# Shaping an antibody interface on a Trm112 family protein

## The starting interface

The target is a Trm112 family protein from Nitrosopumilus sp., and the binder is an antibody Fv. All structures and outcomes here are computed from modelled interfaces, not measured.

Target sequence: MKKKMMEILVCPIDKHFPLEIFESNSKKDLVIEGALYCSECSRFYPILEEIPILLPDELRDKKQDLAFLENNKKILPEKIVNNALPWHL

Starting design: VH: QVQLQQSGAELAKPGASVNLSCKASGYTFTKLLLHWVKQRPGQGLEWIGYIDIKRGIISYNQQFKDKATLTADKSSSTAYMQLSRLTYEDSSVYYCARAPVPNSDDPEQSNVWGTGTTVTVSS VL: DVLMTQIPLSLPVSLGDQASISCRSSQNGNKRILEAFLEWYLQKPGQSPKLLIYKASNRYSGVPDRFSGSGSGTDFTLKISRVEAEDLGVYYCFQLLFLPATFGSGTKLEIK

Modelled complex:
């Protein structure tokens, strides 16, 4: 995901802008892996292989999301790993 | 189990508008996320968009953003799609569907399609 | 938009044959991300589409075990171990990761 996308991305649940970004793996202006976070609804959205998964809860994959959190728990803030919606560790 | 009852066939003239309905039963309507799909005669499936009933959130395929308008009426448990400024290319079968939720832990996870509504645009 | 390319477009078989249908995504695949959002549908003549496989490899409730899905990255496969008459129709792959969601071009399974 290019970092310039943060200028236009909104929460798919409440349309909140701006989203917060936390980078786990990035290269210059490109985020390869990380998380987006909505401060209004407390949801996180994985960035996996440069792709932000900006989907409603019903269209998310819980198993993939929990694996993402497990793999990134040392880098991402506690508010995401342990407290975020739609699910956390 | 959820059931999706779609409205009957529509015959319309070019330039007109039609309203297609999709009535849900056997499940809590406000928990549904409904997809709308177009199929031209003898052709494949095209995704129009979805509506999240509880939140009123709508996502459109850009190709349909100026053609289709998705709405829902919670009191009648009915979702609607209005097709506007009809052309001959809008002649198709239109489906509403509940796609499976990727989260397999949902006990109401079911894939359900309506039977489709045929729209024919003719002079 | 993500293009989902199916091969073959038409697959003539005899009853009892094994059938194999391929679906390829035009986006950069990763083995874990796209497969969680990949589905297979069968549309029999005159009917609505019905889900066969979700998350690339999981059979939907009531789907016979002769159907199996596999694949990763950009390449996915649906297999039917022994084709029966009720299996005839058009098969579609579908992805909902990259909006707009897209269906594959379809594969018609028909009798020789």

Numbering runs sequentially along each chain, not by an antibody scheme. Binder residues are marked VH or VL, and unmarked residues belong to the target.

The Fv sits mostly on target loops. VL I33 lies against L48, I51 and I53, VL F98 against I51, and VL F37 and VL L99 against L55. VH L33, VH Y50 and VL L96 gather around L59, while VH R55 and VH I57 touch I13. Salt bridges join VH R55 to D57 and VL K55 to D61.

## The light-chain loops and their VH partners

The first variant combines VL R32K, VL I33V and VL A36V, and the predicted outcome is a greatly destabilized complex. In CDR-L1, VL R32 has no steady contact, VL I33 covers the hydrophobic patch around I51, and VL A36 touches D61. The variant has no reliable pose, so we cannot trace what becomes of these contacts.

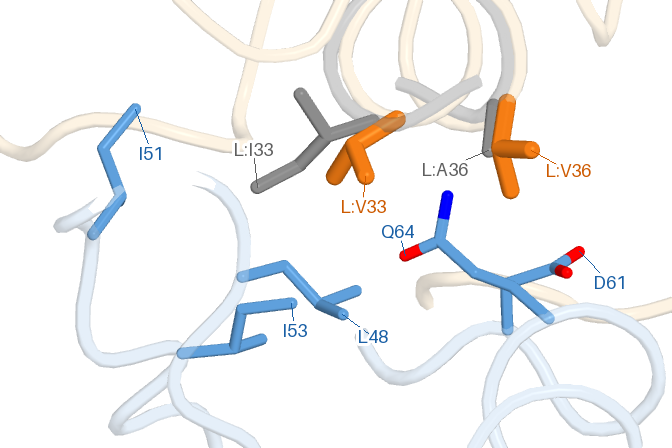
VL I33V and VL A36V overlaid on the earlier pose near I51, I53 and D61, with old side chains gray, new ones orange and target residues blue. Throughout, dashed lines are the polar contacts of just the one model drawn; the description keeps to bonds found in a majority of the models.

With VH P102L, VH S110M and VL N30K, predicted engagement with the target fades sharply. Originally, VH P102 in CDR-H3 grazes E58, R60 and D61, VL N30 brushes E49, and VH S110 makes no lasting contact. Replacing proline frees the backbone and could alter the loop, but the placement is too uncertain to tell.

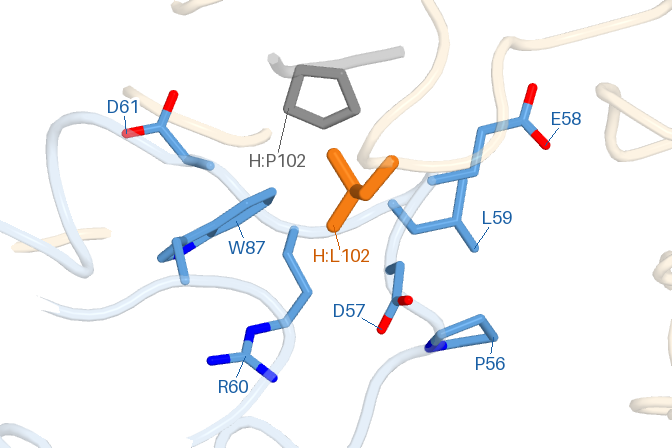
VH P102L overlaid on the earlier pose, beside the target stretch from P56 to D61.

The model says VH L33M, VH P102R and VL L99N together weaken the interface severely. They put a more flexible chain where leucine meets L59, a charge in CDR-H3, and a polar amide where leucine meets L55. Poorer hydrophobic packing is plausible, though no dependable pose confirms it.

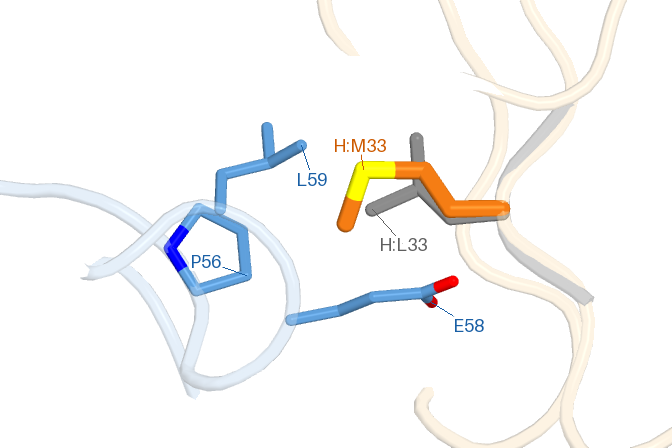
VH L33M overlaid on the earlier pose, near P56, E58 and L59.

Combining VL F37R, VL L96Y and VL L99F is predicted to destabilize the complex greatly. The original residues all touch L55 or L59, and the variant finds no convincing placement. A charge beside these leucines, or bulky rings in CDR-L3, may fit poorly. The starting design remains the best design so far.

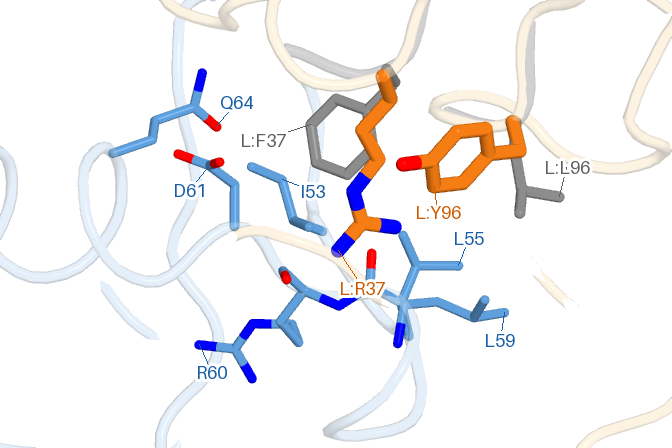
VL F37R and VL L96Y overlaid on the earlier pose, near L55, L59 and D61.

With VH R55H, VL I33V and VL F37Y, engagement likely intensifies. VH H55 in CDR-H2 still touches I13 and D57, giving up the salt bridge but also arginine's like-charge encounter with R43. VL V33 keeps L48, loses I51 and I53, and forms a backbone hydrogen bond to E49, while VL K31 takes up packing on I51. VL Y37 retains L55 and reaches R60 and D61, a polar border that may suit its hydroxyl. All three mutations are carried forward, with the credit undivided.

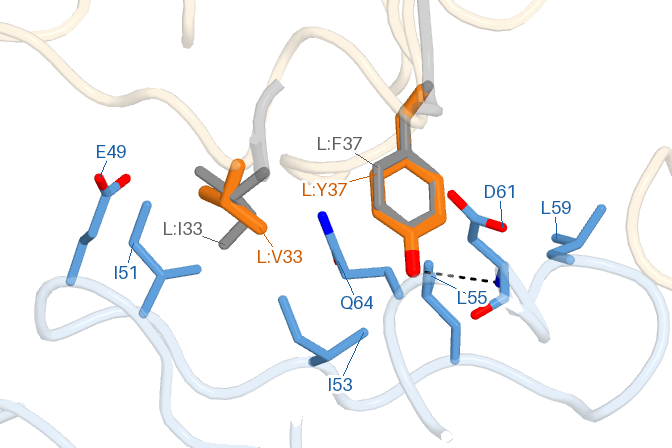
VL F37Y and VL I33V, with target residues including E49, I51, L55 and D61.

Next, the model says VH V101S, VL R32K and VL A36V strengthen the interface. VH V101 only skims E58 and L59, whereas serine's hydroxyl hydrogen-bonds to the E58 backbone. VL K32 preserves the backbone bond to E49, and VL V36 stays against D61. VH P102 settles onto L59 and D61, although VH N103 loses a bond to the K62 backbone.

This becomes the best design so far. Notice that it contains every mutation of the first variant, so their effect evidently depends on the surrounding sequence.

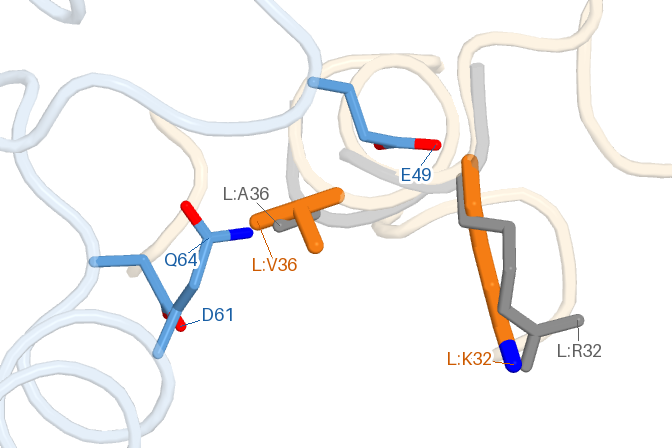
VL A36V and VL R32K, with E49, D61 and Q64.

## The heavy-chain loops and the ridge around L59

The computed outcome of VH Y50W, VH N103L, VL K31R and VL V36S is a far less stable complex. Beforehand, VH Y50 lies on P56 and L59, VH N103 bonds to the R60 backbone, and VL V36 touches D61. VL K31 engages E49 and I51 and forms a salt bridge with E50. Leucine lacks asparagine's hydrogen-bonding side chain, and tryptophan may crowd the ridge, but without a trustworthy pose these remain guesses.

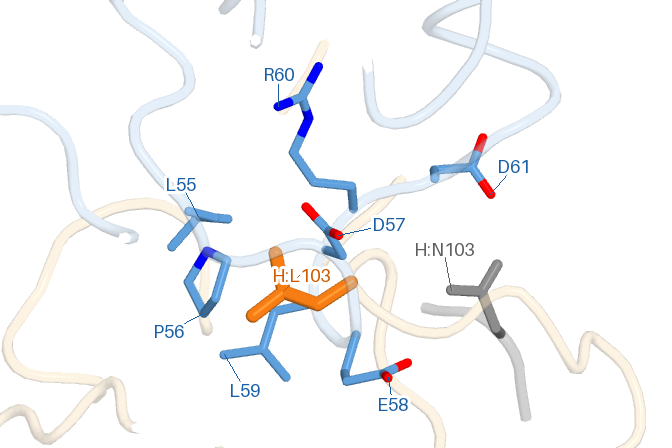
VH N103L overlaid on the earlier pose, alongside the target stretch from L55 to D61.

With VH P102L alone, predicted engagement falls steeply. Leucine keeps proline's contacts with L59 and D61 and adds R60, but neighboring VH N103 loses its bond to the R60 backbone. In this setting, proline may be holding the loop in position for that bond.

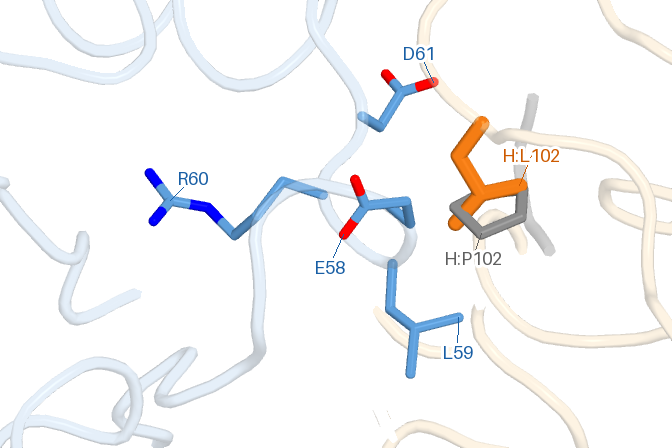
VH P102L beside E58, L59, R60 and D61.

The model says VH L32Y leaves the interface about as strong as before. Neither side chain at this CDR-H1 position touches the target steadily. CDR-H3 trades its hydrogen bonds to E58 and R60 for bonds to D61 and K62, and VH D52 comes near the like-charged E58. The shifts may roughly cancel, and the mutation is not retained.

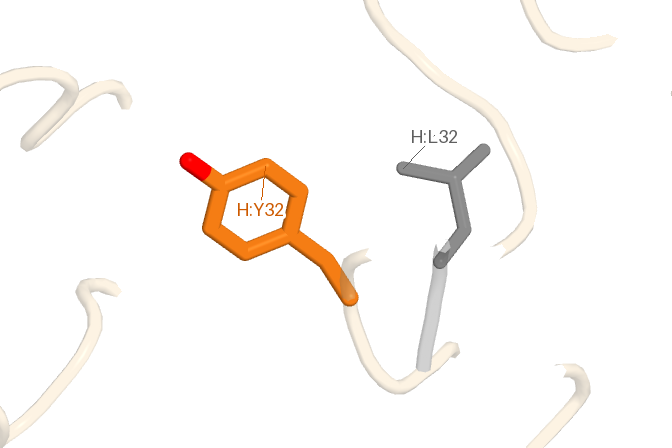
VH L32Y, with no target residue close enough to be drawn.

VL L96I is predicted to stabilize the complex. Both isomers pack against L59 from CDR-L3, so the visible gains lie elsewhere: VH L32 now rests on E58, and both the VH L33 backbone and VH N103 hydrogen-bond to that residue. Isoleucine branches closer to the backbone, which may seat the ridge better against VH. This isolated mutation is kept.

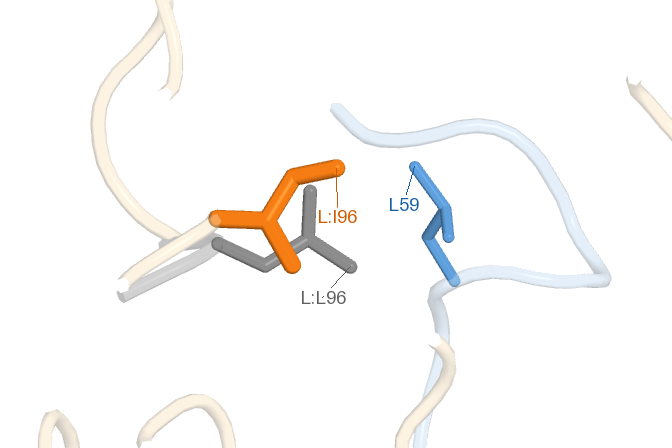
VL L96I next to L59.

With VH L32P, VH P102N, VL V33T and VL V36F, engagement likely fades. VH N102 keeps L59 packing and adds hydrogen bonds to the E58 and L59 backbone. VL T33 adds a bond to E49, and the larger VL F36 shifts from D61 to Q64. However, VH P32 scarcely reaches E58, and the bonds from VH L33 and VH N103 to E58 disappear. The new polar contacts apparently fail to compensate.

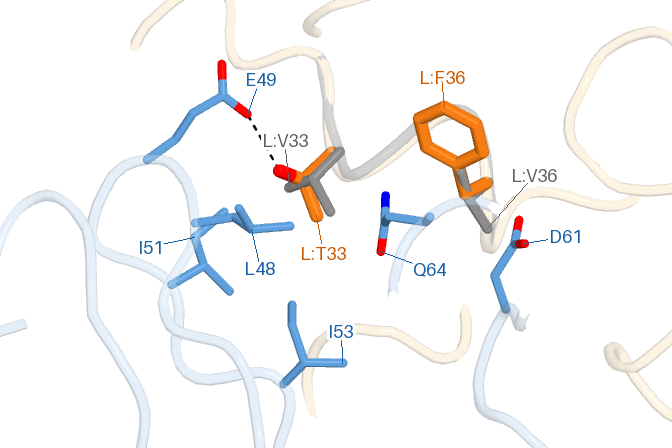
VL V33T and VL V36F, with target residues including E49, I51, D61 and Q64.

Applied alone to the design carrying VL I96, VH P102L weakens the modelled interface. Proline rests on L59, but leucine finds no steady partner here, and VH L32, VH L33 and VH N103 lose their recently gained links to E58. Again, the substitution seems to disturb its neighbors.

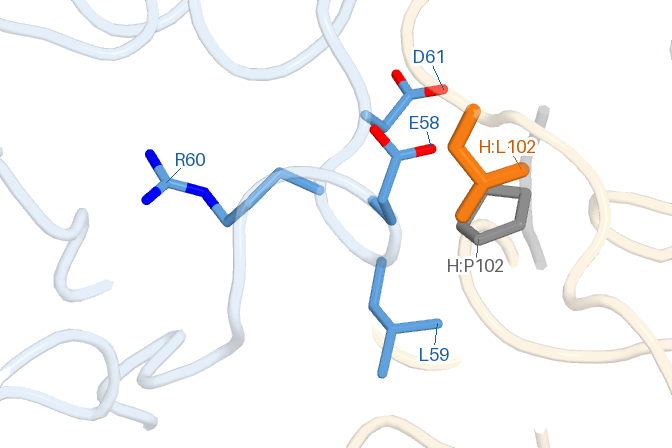
VH P102L near the target loop from E58 to D61.

The predicted outcome of VH L32Y, VH L33I and VL I96L is a greatly destabilized complex. VH Y32 loses touch with E58. VH I33 still packs on P56, E58 and L59 but lacks the backbone bond to E58, and VH N103 lets go of E58 and R60. VL L96 still touches L59, yet reverses an earlier gain. Packing alone seems insufficient along this ridge.

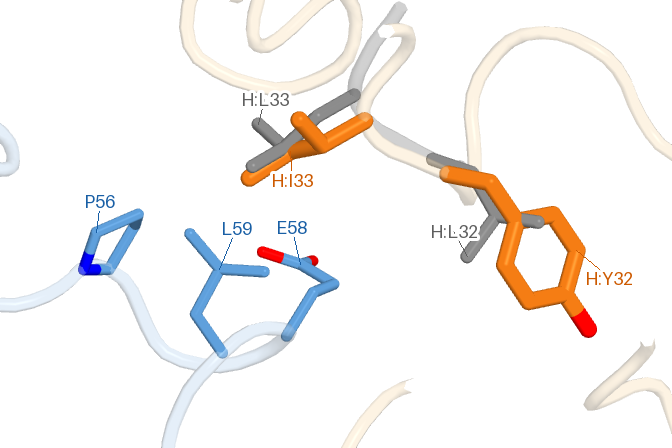
VH L33I and VH L32Y, near P56, E58 and L59.

## CDR-H3 and the edges of the interface

With VH L32Y, VH P100L, VH P102L and VH S104D, engagement likely intensifies. VH Y32 maintains the E58 contact, while VH L100 gives up proline's faint touch on L59. VH L102 packs on L59 and pairs backbone to backbone with E58. VH N103 swaps its earlier hydrogen bonds for similar pairing with R60, and also meets W87. VH D104, replacing a serine without steady contacts, lies near the like-charged D61, but VH D105 gains a salt bridge to K62.

Leucine, unlike proline, has a backbone NH to donate, and removing both prolines may let the loop align with the target. That could explain why VH P102L fares differently in this company, though no mutation is isolated here. All four are carried forward.

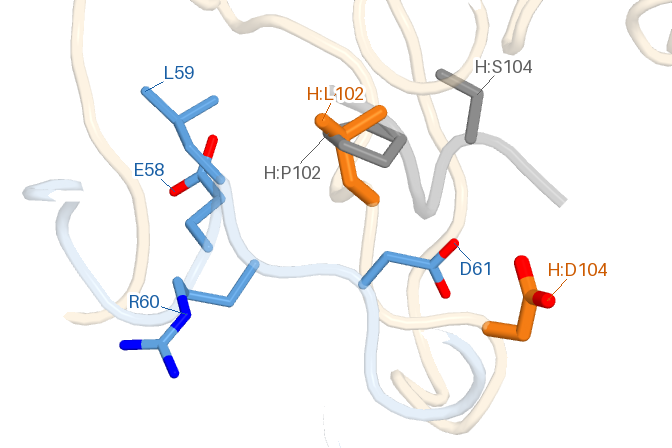
VH P102L and VH S104D, beside E58, L59, R60 and D61.

The model says VH I58T, VH Q109S and VL E35S leave the interface essentially intact. None of these positions contacts the target steadily before or after, and added packing of VH N103 on K62 brings no clear benefit. These mutations are not retained.

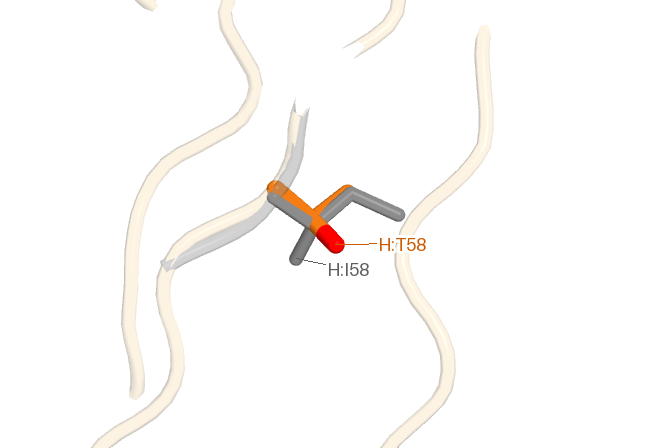
VH I58T, with no target residue near enough to be drawn.

## What the target wants

The best design overall carries VH L32Y, R55H, P100L, V101S, P102L and S104D, with VL R32K, I33V, A36V, F37Y and L96I. Its interface is modelled with confidence, and its predicted binding is far better than that of the start.

Final design: VH: QVQLQQSGAELAKPGASVNLSCKASGYTFTKYLLHWVKQRPGQGLEWIGYIDIKHGIISYNQQFKDKATLTADKSSSTAYMQLSRLTYEDSSVYYCARALSLNDDDPEQSNVWGTGTTVTVSS VL: DVLMTQIPLSLPVSLGDQASISCRSSQNGNKKVLEVYLEWYLQKPGQSPKLLIYKASNRYSGVPDRFSGSGSGTDFTLKISRVEAEDLGVYYCFQILFLPATFGSGTKLEIK

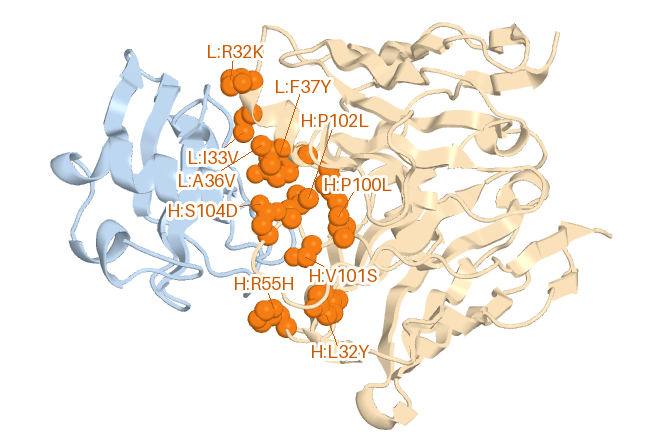
The final complex, with the target pale blue, the binder pale orange and side chains that differ from the start as orange spheres.

The predictions favor hydrophobic cover for the target's nonpolar loop residues. VH L33, VH L102 and VL I96 surround L59, with isoleucine preferred over leucine at VL 96. VH Y50 covers P56, VL Y37 and VL L99 cover L55, VL L97 and VL F98 cover I51, and VH H55 and VH I57 cover I13.

They also favor backbone hydrogen bonds: VH L33 and VH L102 to E58, VH N103 to R60, and VL 31–33 to E49. Complementary charges suit the border, where VL K55 meets D61 and VH D105 meets K62.

The models discourage replacing VH P102 with leucine on its own, and changes that loosen the hold on E58. More tentatively, since these were tried only in groups, they discourage polar or charged replacements against L55 and larger rings around L59.